# Designing a minibinder against a RinA family regulator

The target was a RinA family phage transcriptional regulator from Monoglobus.

Target sequence: MKFSNADQVKKWLRLLPVARKEMNAKISFYNQLINDFTRVEYTENEIVRNGLSKNTYKGEINNVHFYRSQIEECKKKYDKLLKDWERLSKLLDSEEITLITEKYLKGNSWDSMEFVMFYSRRQCFRILERAAEKLIGETVGE

Starting binder sequence: DDDDDDDDEEEKKLKEQEDANLKRVDELMEEAKKKEEKGESVTEILKEIAKALINLNSYAKFIA

Modelled complex:
Amino acid sequence: MKFSNADQVKKWLRLLPVARKEMNAKISFYNQLINDFTRVEYTENEIVRNGLSKNTYKGEINNVHFYRSQIEECKKKYDKLLKDWERLSKLLDSEEITLITEKYLKGNSWDSMEFVMFYSRRQCFRILERAAEKLIGETVGE
Amino acid sequence: DDDDDDDDEEEKKLKEQEDANLKRVDELMEEAKKKEEKGESVTEILKEIAKALINLNSYAKFIA
Repeated sequence: MKFSNADQVKKWLRLLPVARKEMNAKISFYNQLINDFTRVEYTENEIVRNGLSKNTYKGEINNVHFYRSQIEECKKKYDKLLKDWERLSKLLDSEEITLITEKYLKGNSWDSMEFVMFYSRRQCFRILERAAEKLIGETVGE
Repeated sequence: DDDDDDDDEEEKKLKEQEDANLKRVDELMEEAKKKEEKGESVTEILKEIAKALINLNSYAKFIA
């Protein structure tokens, strides 16, 4: 994909927090599966008393593999976006890099940006527009 | 640059450890299947699987 205008750049930047959220949602569920399983393992008497079977373990281990596979897919997608961002960021000045990092990688709201950047919302939008204009004509993966 | 490279190496290390632990769990499940087919008890293997899952998700926690 080649950016034709600043709006396409900003649309692409919004993919970064979305991909991170998708990855972290899968990680959160995977961590919950492992935590529940580990809790049972520490309690030898509960294993015997609860009648845990190979079929119970088979089902839970299949879920572990499923979510591990989902994490790998999400991580691959997010890493590809980050590699493109790293390359594009070399065209920007430090103020522009800081703004995009705080907004799109760290996930700050526009309201909280005043406290992070020490700029008004209007000034933050000016910096974002300036950065997006510098990236017109650049390419990102499909 | 050095900080980014160190994180990449720690991430690779944790991923490899988690992959190896999952492989061990899969091997233990296959051993349990074989014992069950012979009519033998699987209780001790199931306990080993539970132990092998301790801290399995170190890689997932690191990349979150």

All structures and binding outcomes here were computed, and no affinity was measured.

Variant 1. The mutation p.Lys15Glu was predicted to destabilize the complex severely. Lys15, in the binder's first helix, had formed a salt bridge with target Glu72 while lying near target Arg68. The variant had no reliable pose, so any explanation is an inference: glutamate may have turned the attraction to Glu72 into repulsion.

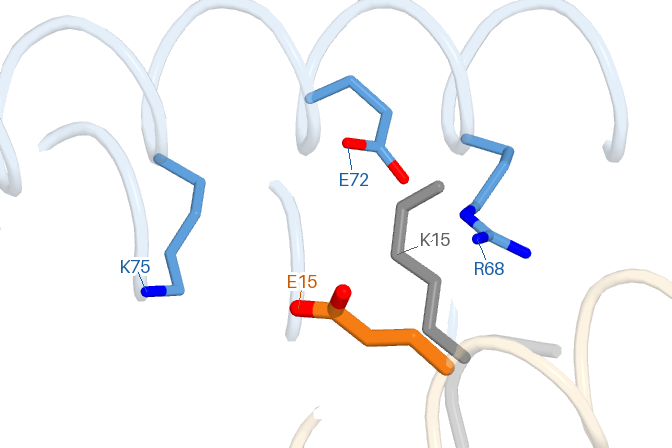
Binder p.Lys15Glu laid onto the parent pose near target Arg68, Glu72 and Lys75, with the old side chain gray, the new one orange and target residues blue. The close-ups each come from a single predicted structure, whose polar contacts are dashed; the text counts only contacts that most of the models share.

Variant 2. With p.Glu11Met + p.Glu36Tyr + p.Lys61Ile, predicted binding was much weaker. Binder Glu11 and Glu36 had formed salt bridges with target Lys75 and Lys54, respectively, while binder Lys61 only grazed target Asn31. Removing both acids may have mattered, but no dependable pose emerged and the mutations could not be judged separately.

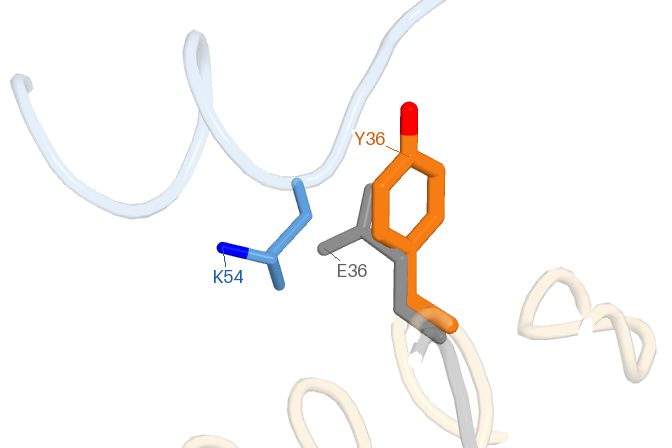
Binder p.Glu36Tyr laid onto the parent pose beside target Lys54.

Variant 3. On its own, p.Glu18Ile greatly weakened predicted binding. Binder Glu18 had rested against target Tyr30 and Arg68, hydrogen-bonding to the first and forming a salt bridge with the second. Isoleucine can make neither bond, which probably explains why no convincing complex was modelled.

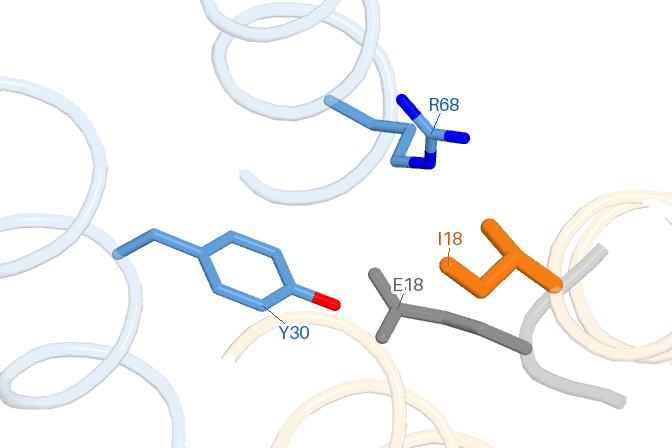
Binder p.Glu18Ile with target Tyr30 and Arg68.

Variant 4. The combination p.Leu46Phe + p.Leu56Ala + p.Tyr59Trp, all in the binder's second helix, was predicted to stabilize the complex. Tyr59 had packed against target Arg68; the larger tryptophan also reached target Ile71, Glu72 and Lys75, whose hydrocarbon portions suit a broad ring. Binder position 56 exchanged packing on target Ile34 for a backbone hydrogen bond to target Tyr30. Binder position 46 kept target Tyr57 but lost Ser53. Binder Lys15 also lost its salt bridge, so that bond was evidently dispensable here. No mutation could be credited individually, and all three entered the parent sequence.

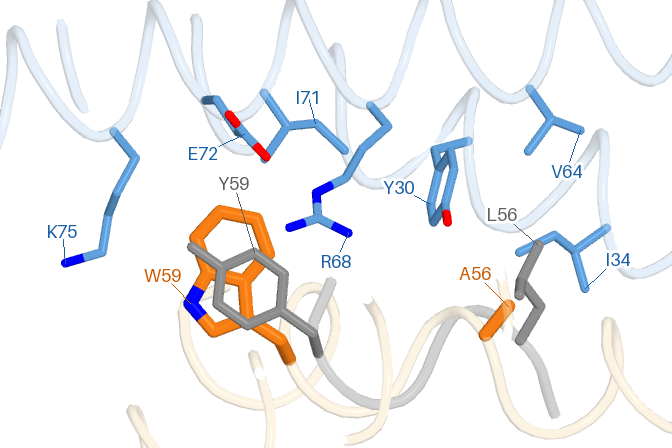
Binder p.Tyr59Trp + p.Leu56Ala with target Tyr30, Ile34, Arg68, Ile71, Glu72 and Lys75.

Variant 5. Predicted binding was essentially unchanged by p.Glu37Asp. Neither acid made steady contact with the target from this first-helix position, so shortening the side chain probably mattered little. The parent sequence was retained.

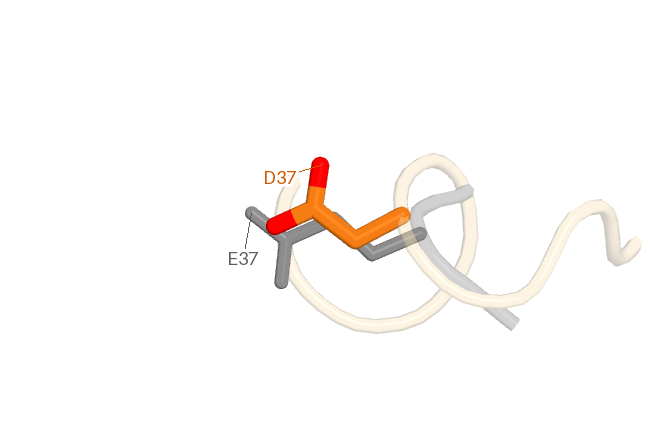
Binder p.Glu37Asp, with no target residue close enough to draw.

Variant 6. The mutation p.Leu22Phe was predicted to destabilize the complex greatly. Binder Leu22 had packed against target Arg68, and phenylalanine added target Tyr30, Val64 and His65. However, binder Trp59 lost its contact with Arg68. The ring may have crowded its neighbours, although the contacts alone did not explain so large a penalty.

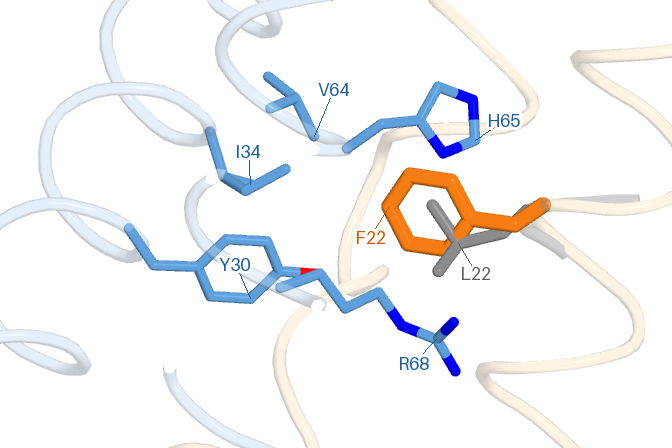
Binder p.Leu22Phe among target Tyr30, Val64, His65 and Arg68.

Variant 7. Predicted binding was far weaker for p.Leu22Val + p.Asp26Asn + p.Glu36Ala. In the parent, binder Leu22, Asp26 and Glu36 had engaged target Arg68, His65 and Lys54 through packing, a hydrogen bond and a salt bridge, respectively. The variant shortened two side chains and removed two charges. Without a trustworthy pose, the cause remained open.

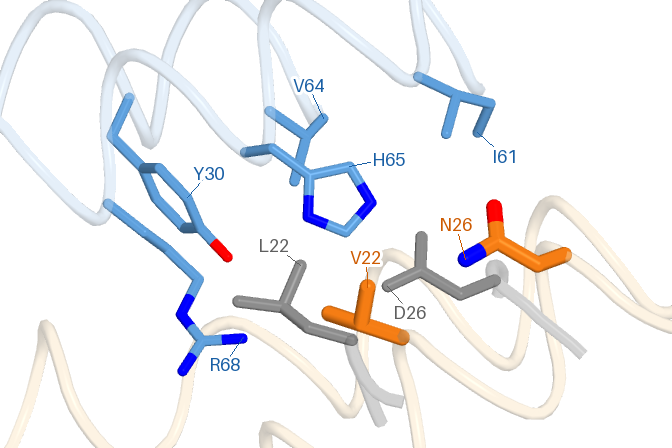
Binder p.Leu22Val + p.Asp26Asn near target His65 and Arg68.

Variant 8. With p.Ala50Lys, predicted binding was stronger. Ala50, in the binder's second helix, had scarcely reached target Thr38. Lysine packed against target Thr38 and Tyr42 and hydrogen-bonded to the Thr38 backbone. Its long chain and terminal amine apparently suited this spot, where a target helix gives way to a loop. The mutation joined the parent sequence.

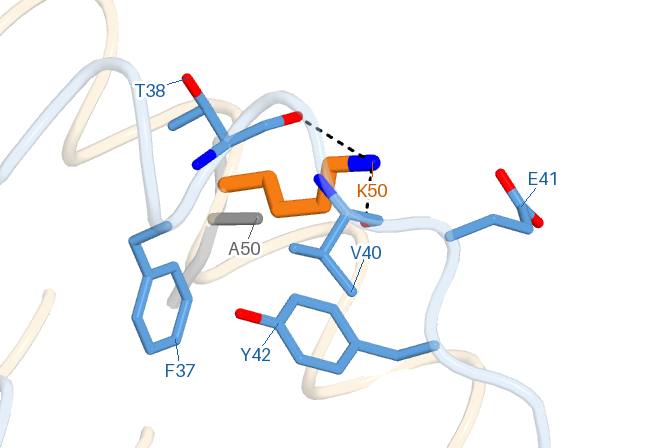
Binder p.Ala50Lys beside target Phe37, Thr38 and Tyr42.

Variant 9. The set p.Ala32Met + p.Ile54Arg + p.Asn57Thr left predicted binding about level. Binder position 32 remained marginal. Binder Arg54 kept isoleucine's packing on target Thr38 and added a hydrogen bond to its backbone. Binder Thr57 retained target Ile34 but lost asparagine's contacts with Tyr30 and Asn31. Gains and losses may have cancelled, or each may have been minor. The parent sequence stood.

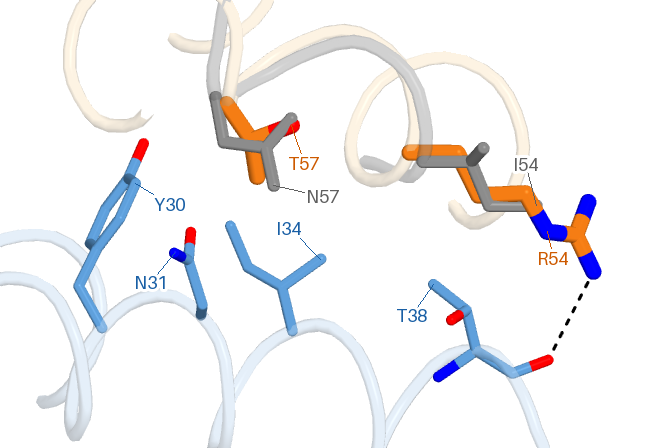
Binder p.Asn57Thr + p.Ile54Arg with target Tyr30, Asn31, Ile34 and Thr38.

Variant 10. Together, p.Leu22Tyr + p.Asp26Leu + p.Ile63Phe were predicted to destabilize the complex sharply. Binder Leu22 and Ile63 had packed against target Arg68 and target Ile27 and Lys75, respectively, while binder Asp26 hydrogen-bonded to target His65. No credible pose was found. Tyrosine may have fitted poorly, as phenylalanine seemed to at position 22, but the other mutations could also have contributed.

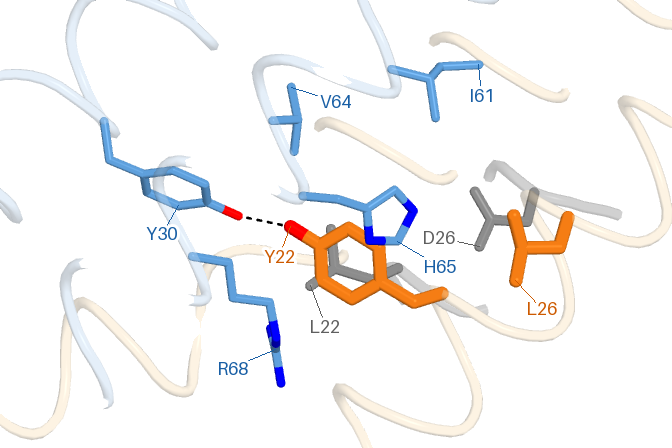
Binder p.Leu22Tyr + p.Asp26Leu near target Tyr30, His65 and Arg68.

Variant 11. For p.Glu36Ile + p.Glu40Leu + p.Ala56Gly, predicted binding was much weaker. Binder Glu36 had by now packed against target Leu52, which isoleucine only brushed. In the binder's loop, position 40 went from no steady contact to grazing target Glu44. Binder position 56 lost its backbone hydrogen bond to target Tyr30. The added hydrophobic groups found little to cover, and glycine may have loosened the helix.

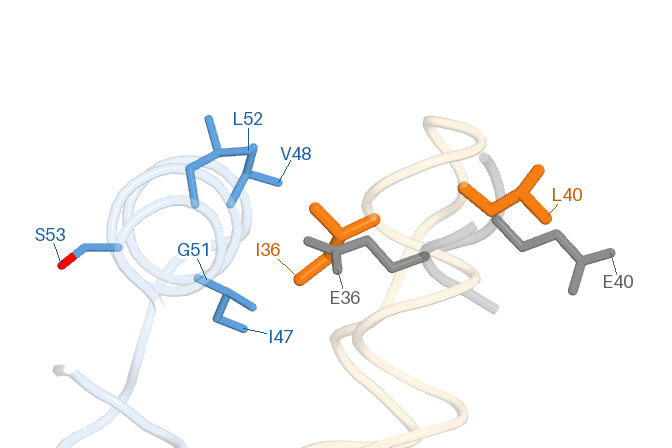
Binder p.Glu36Ile + p.Glu40Leu near target Ile47, Gly51 and Leu52.

Variant 12. Tested alone, p.Asn57Thr made no appreciable difference to predicted binding. Binder position 57 again kept target Ile34 while losing its packing on Tyr30 and its hydrogen bond to Asn31. Those two contacts therefore seemed to contribute little. The parent sequence kept asparagine.

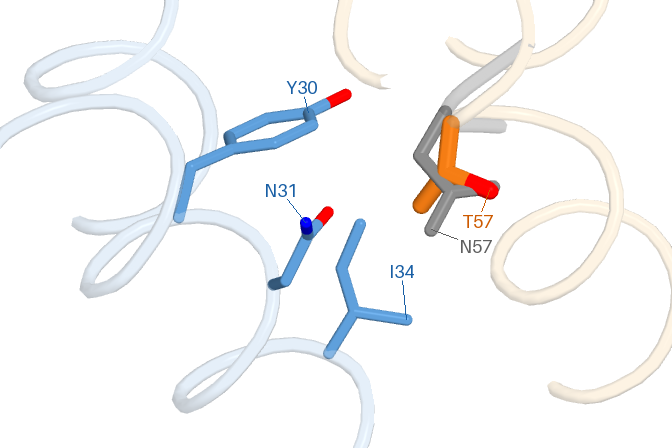
Binder p.Asn57Thr with target Tyr30, Asn31 and Ile34.

Variant 13. The mutations p.Phe46Ile + p.Trp59Arg + p.Ile63Ser were predicted to destabilize the complex substantially. In the current parent, binder Phe46 packed against target Phe37, Tyr42, Ile47, Leu52 and Tyr57; isoleucine kept only Tyr57. Binder Arg59 held none of tryptophan's contacts, perhaps repelled by target Arg68 and Lys75. Binder Ser63 lost target Lys75 and hardly reached Ile27. The pose shifted, plausibly because both ends of the second helix had lost packing.

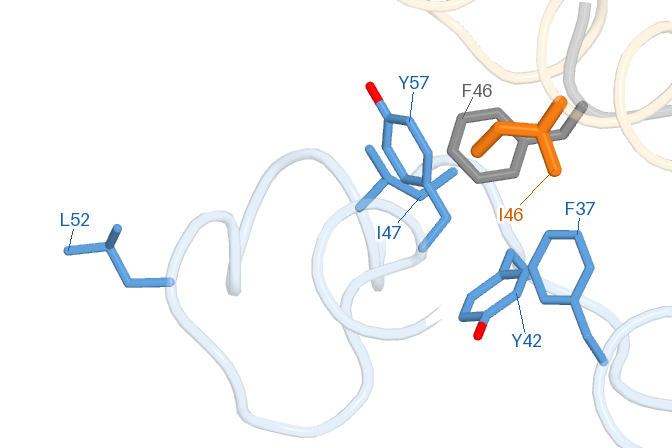
Binder p.Phe46Ile among target Phe37, Tyr42, Ile47, Leu52 and Tyr57.

Variant 14. Predicted binding was weaker with p.Asp19Leu + p.Ala32Gly + p.Ile49Leu. Binder position 19 traded a salt bridge with target Arg68 for packing against it, while shedding a like-charge approach to target Glu72. Binder position 49 lost target Phe37 and merely brushed Leu52, as position 32 did before and after. Either lost interaction, or glycine's flexibility, could have been responsible.

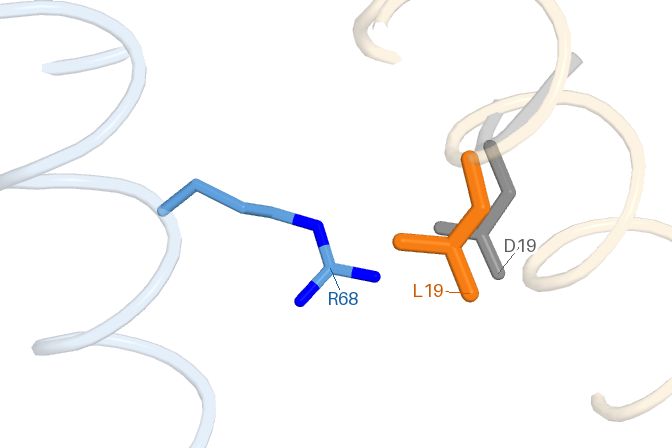
Binder p.Asp19Leu beside target Arg68.

Variant 15. The combination p.Leu53Ser + p.Ala60Tyr + p.Ala64Tyr drastically weakened predicted binding, and the pose became uncertain. Binder Leu53 had covered target Ile34 and Phe37. Binder Ala60 had rested on target Ile27 and Tyr30, and the terminal Ala64 on Ile27. Serine probably sacrificed hydrophobic packing, while the tyrosines may have been too bulky.

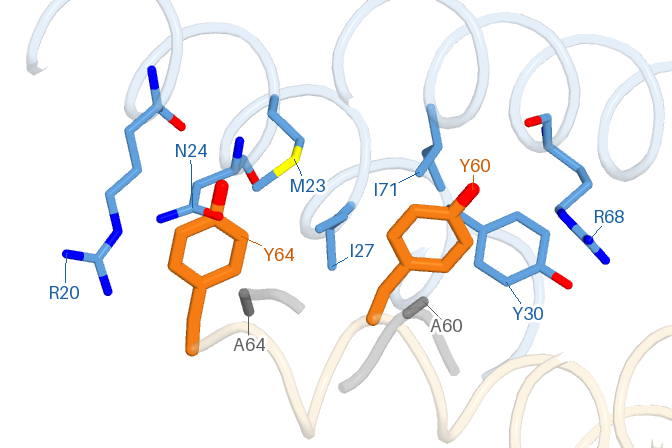
Binder p.Ala60Tyr + p.Ala64Tyr laid onto the parent pose near target Ile27 and Tyr30.

Variant 16. With p.Glu18Lys + p.Ala56Ser + p.Ala60Val, predicted binding was far weaker. Binder Lys18 gained a salt bridge with target Glu72 but replaced glutamate's bridge to target Arg68 with a like-charge approach; binder Asp19 lost its Arg68 bridge too. Binder Ser56 still hydrogen-bonded to target Tyr30, and Val60 kept alanine's partners. The charge reversal was the likeliest cause, consistent with variant 3, though it was not isolated.

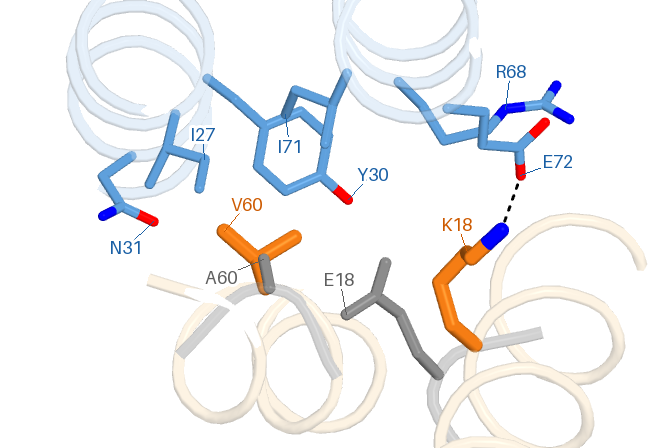
Binder p.Ala60Val + p.Glu18Lys with target Ile27, Tyr30, Arg68 and Glu72.

The best design was variant 8, carrying p.Leu46Phe + p.Ala50Lys + p.Leu56Ala + p.Tyr59Trp. Its interface was modelled confidently, and its predicted binding was far stronger than that of the starting binder.

Final binder sequence: DDDDDDDDEEEKKLKEQEDANLKRVDELMEEAKKKEEKGESVTEIFKEIKKALINANSWAKFIA

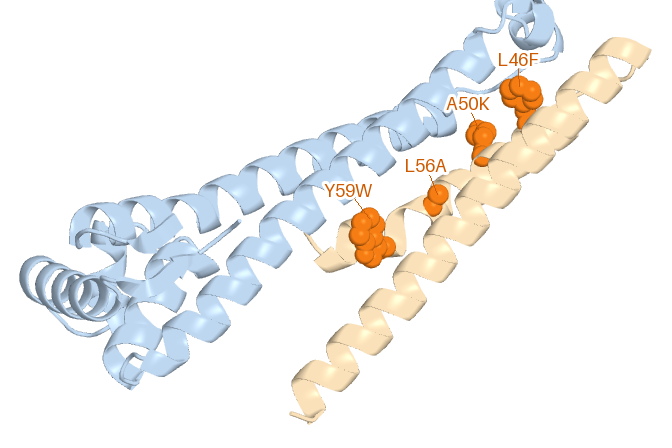
The final complex, with the target pale blue, the binder pale orange and side chains that differ from the start as orange spheres.

Along the binder's first helix, the predictions favored acids facing target Arg68, most clearly Glu18 and more tentatively Asp19. They also favored Lys15 over glutamate and Leu22 over phenylalanine. Along the second helix, they favored Lys50 reaching target Thr38 and Tyr42. Evidence from combined mutations supported aromatic Phe46 in the target's hydrophobic patch around Phe37 and Tyr57, Trp59 across target Arg68 to Lys75, aliphatic Ile49, Leu53 and Ile63, and small alanines at 56, 60 and 64. Binder positions 37 and 57 tolerated the substitutions tried. The predictions argued against removing the charge partners of target Arg68, stripping hydrophobic packing from the second helix, or adding bulk simply to make more contacts.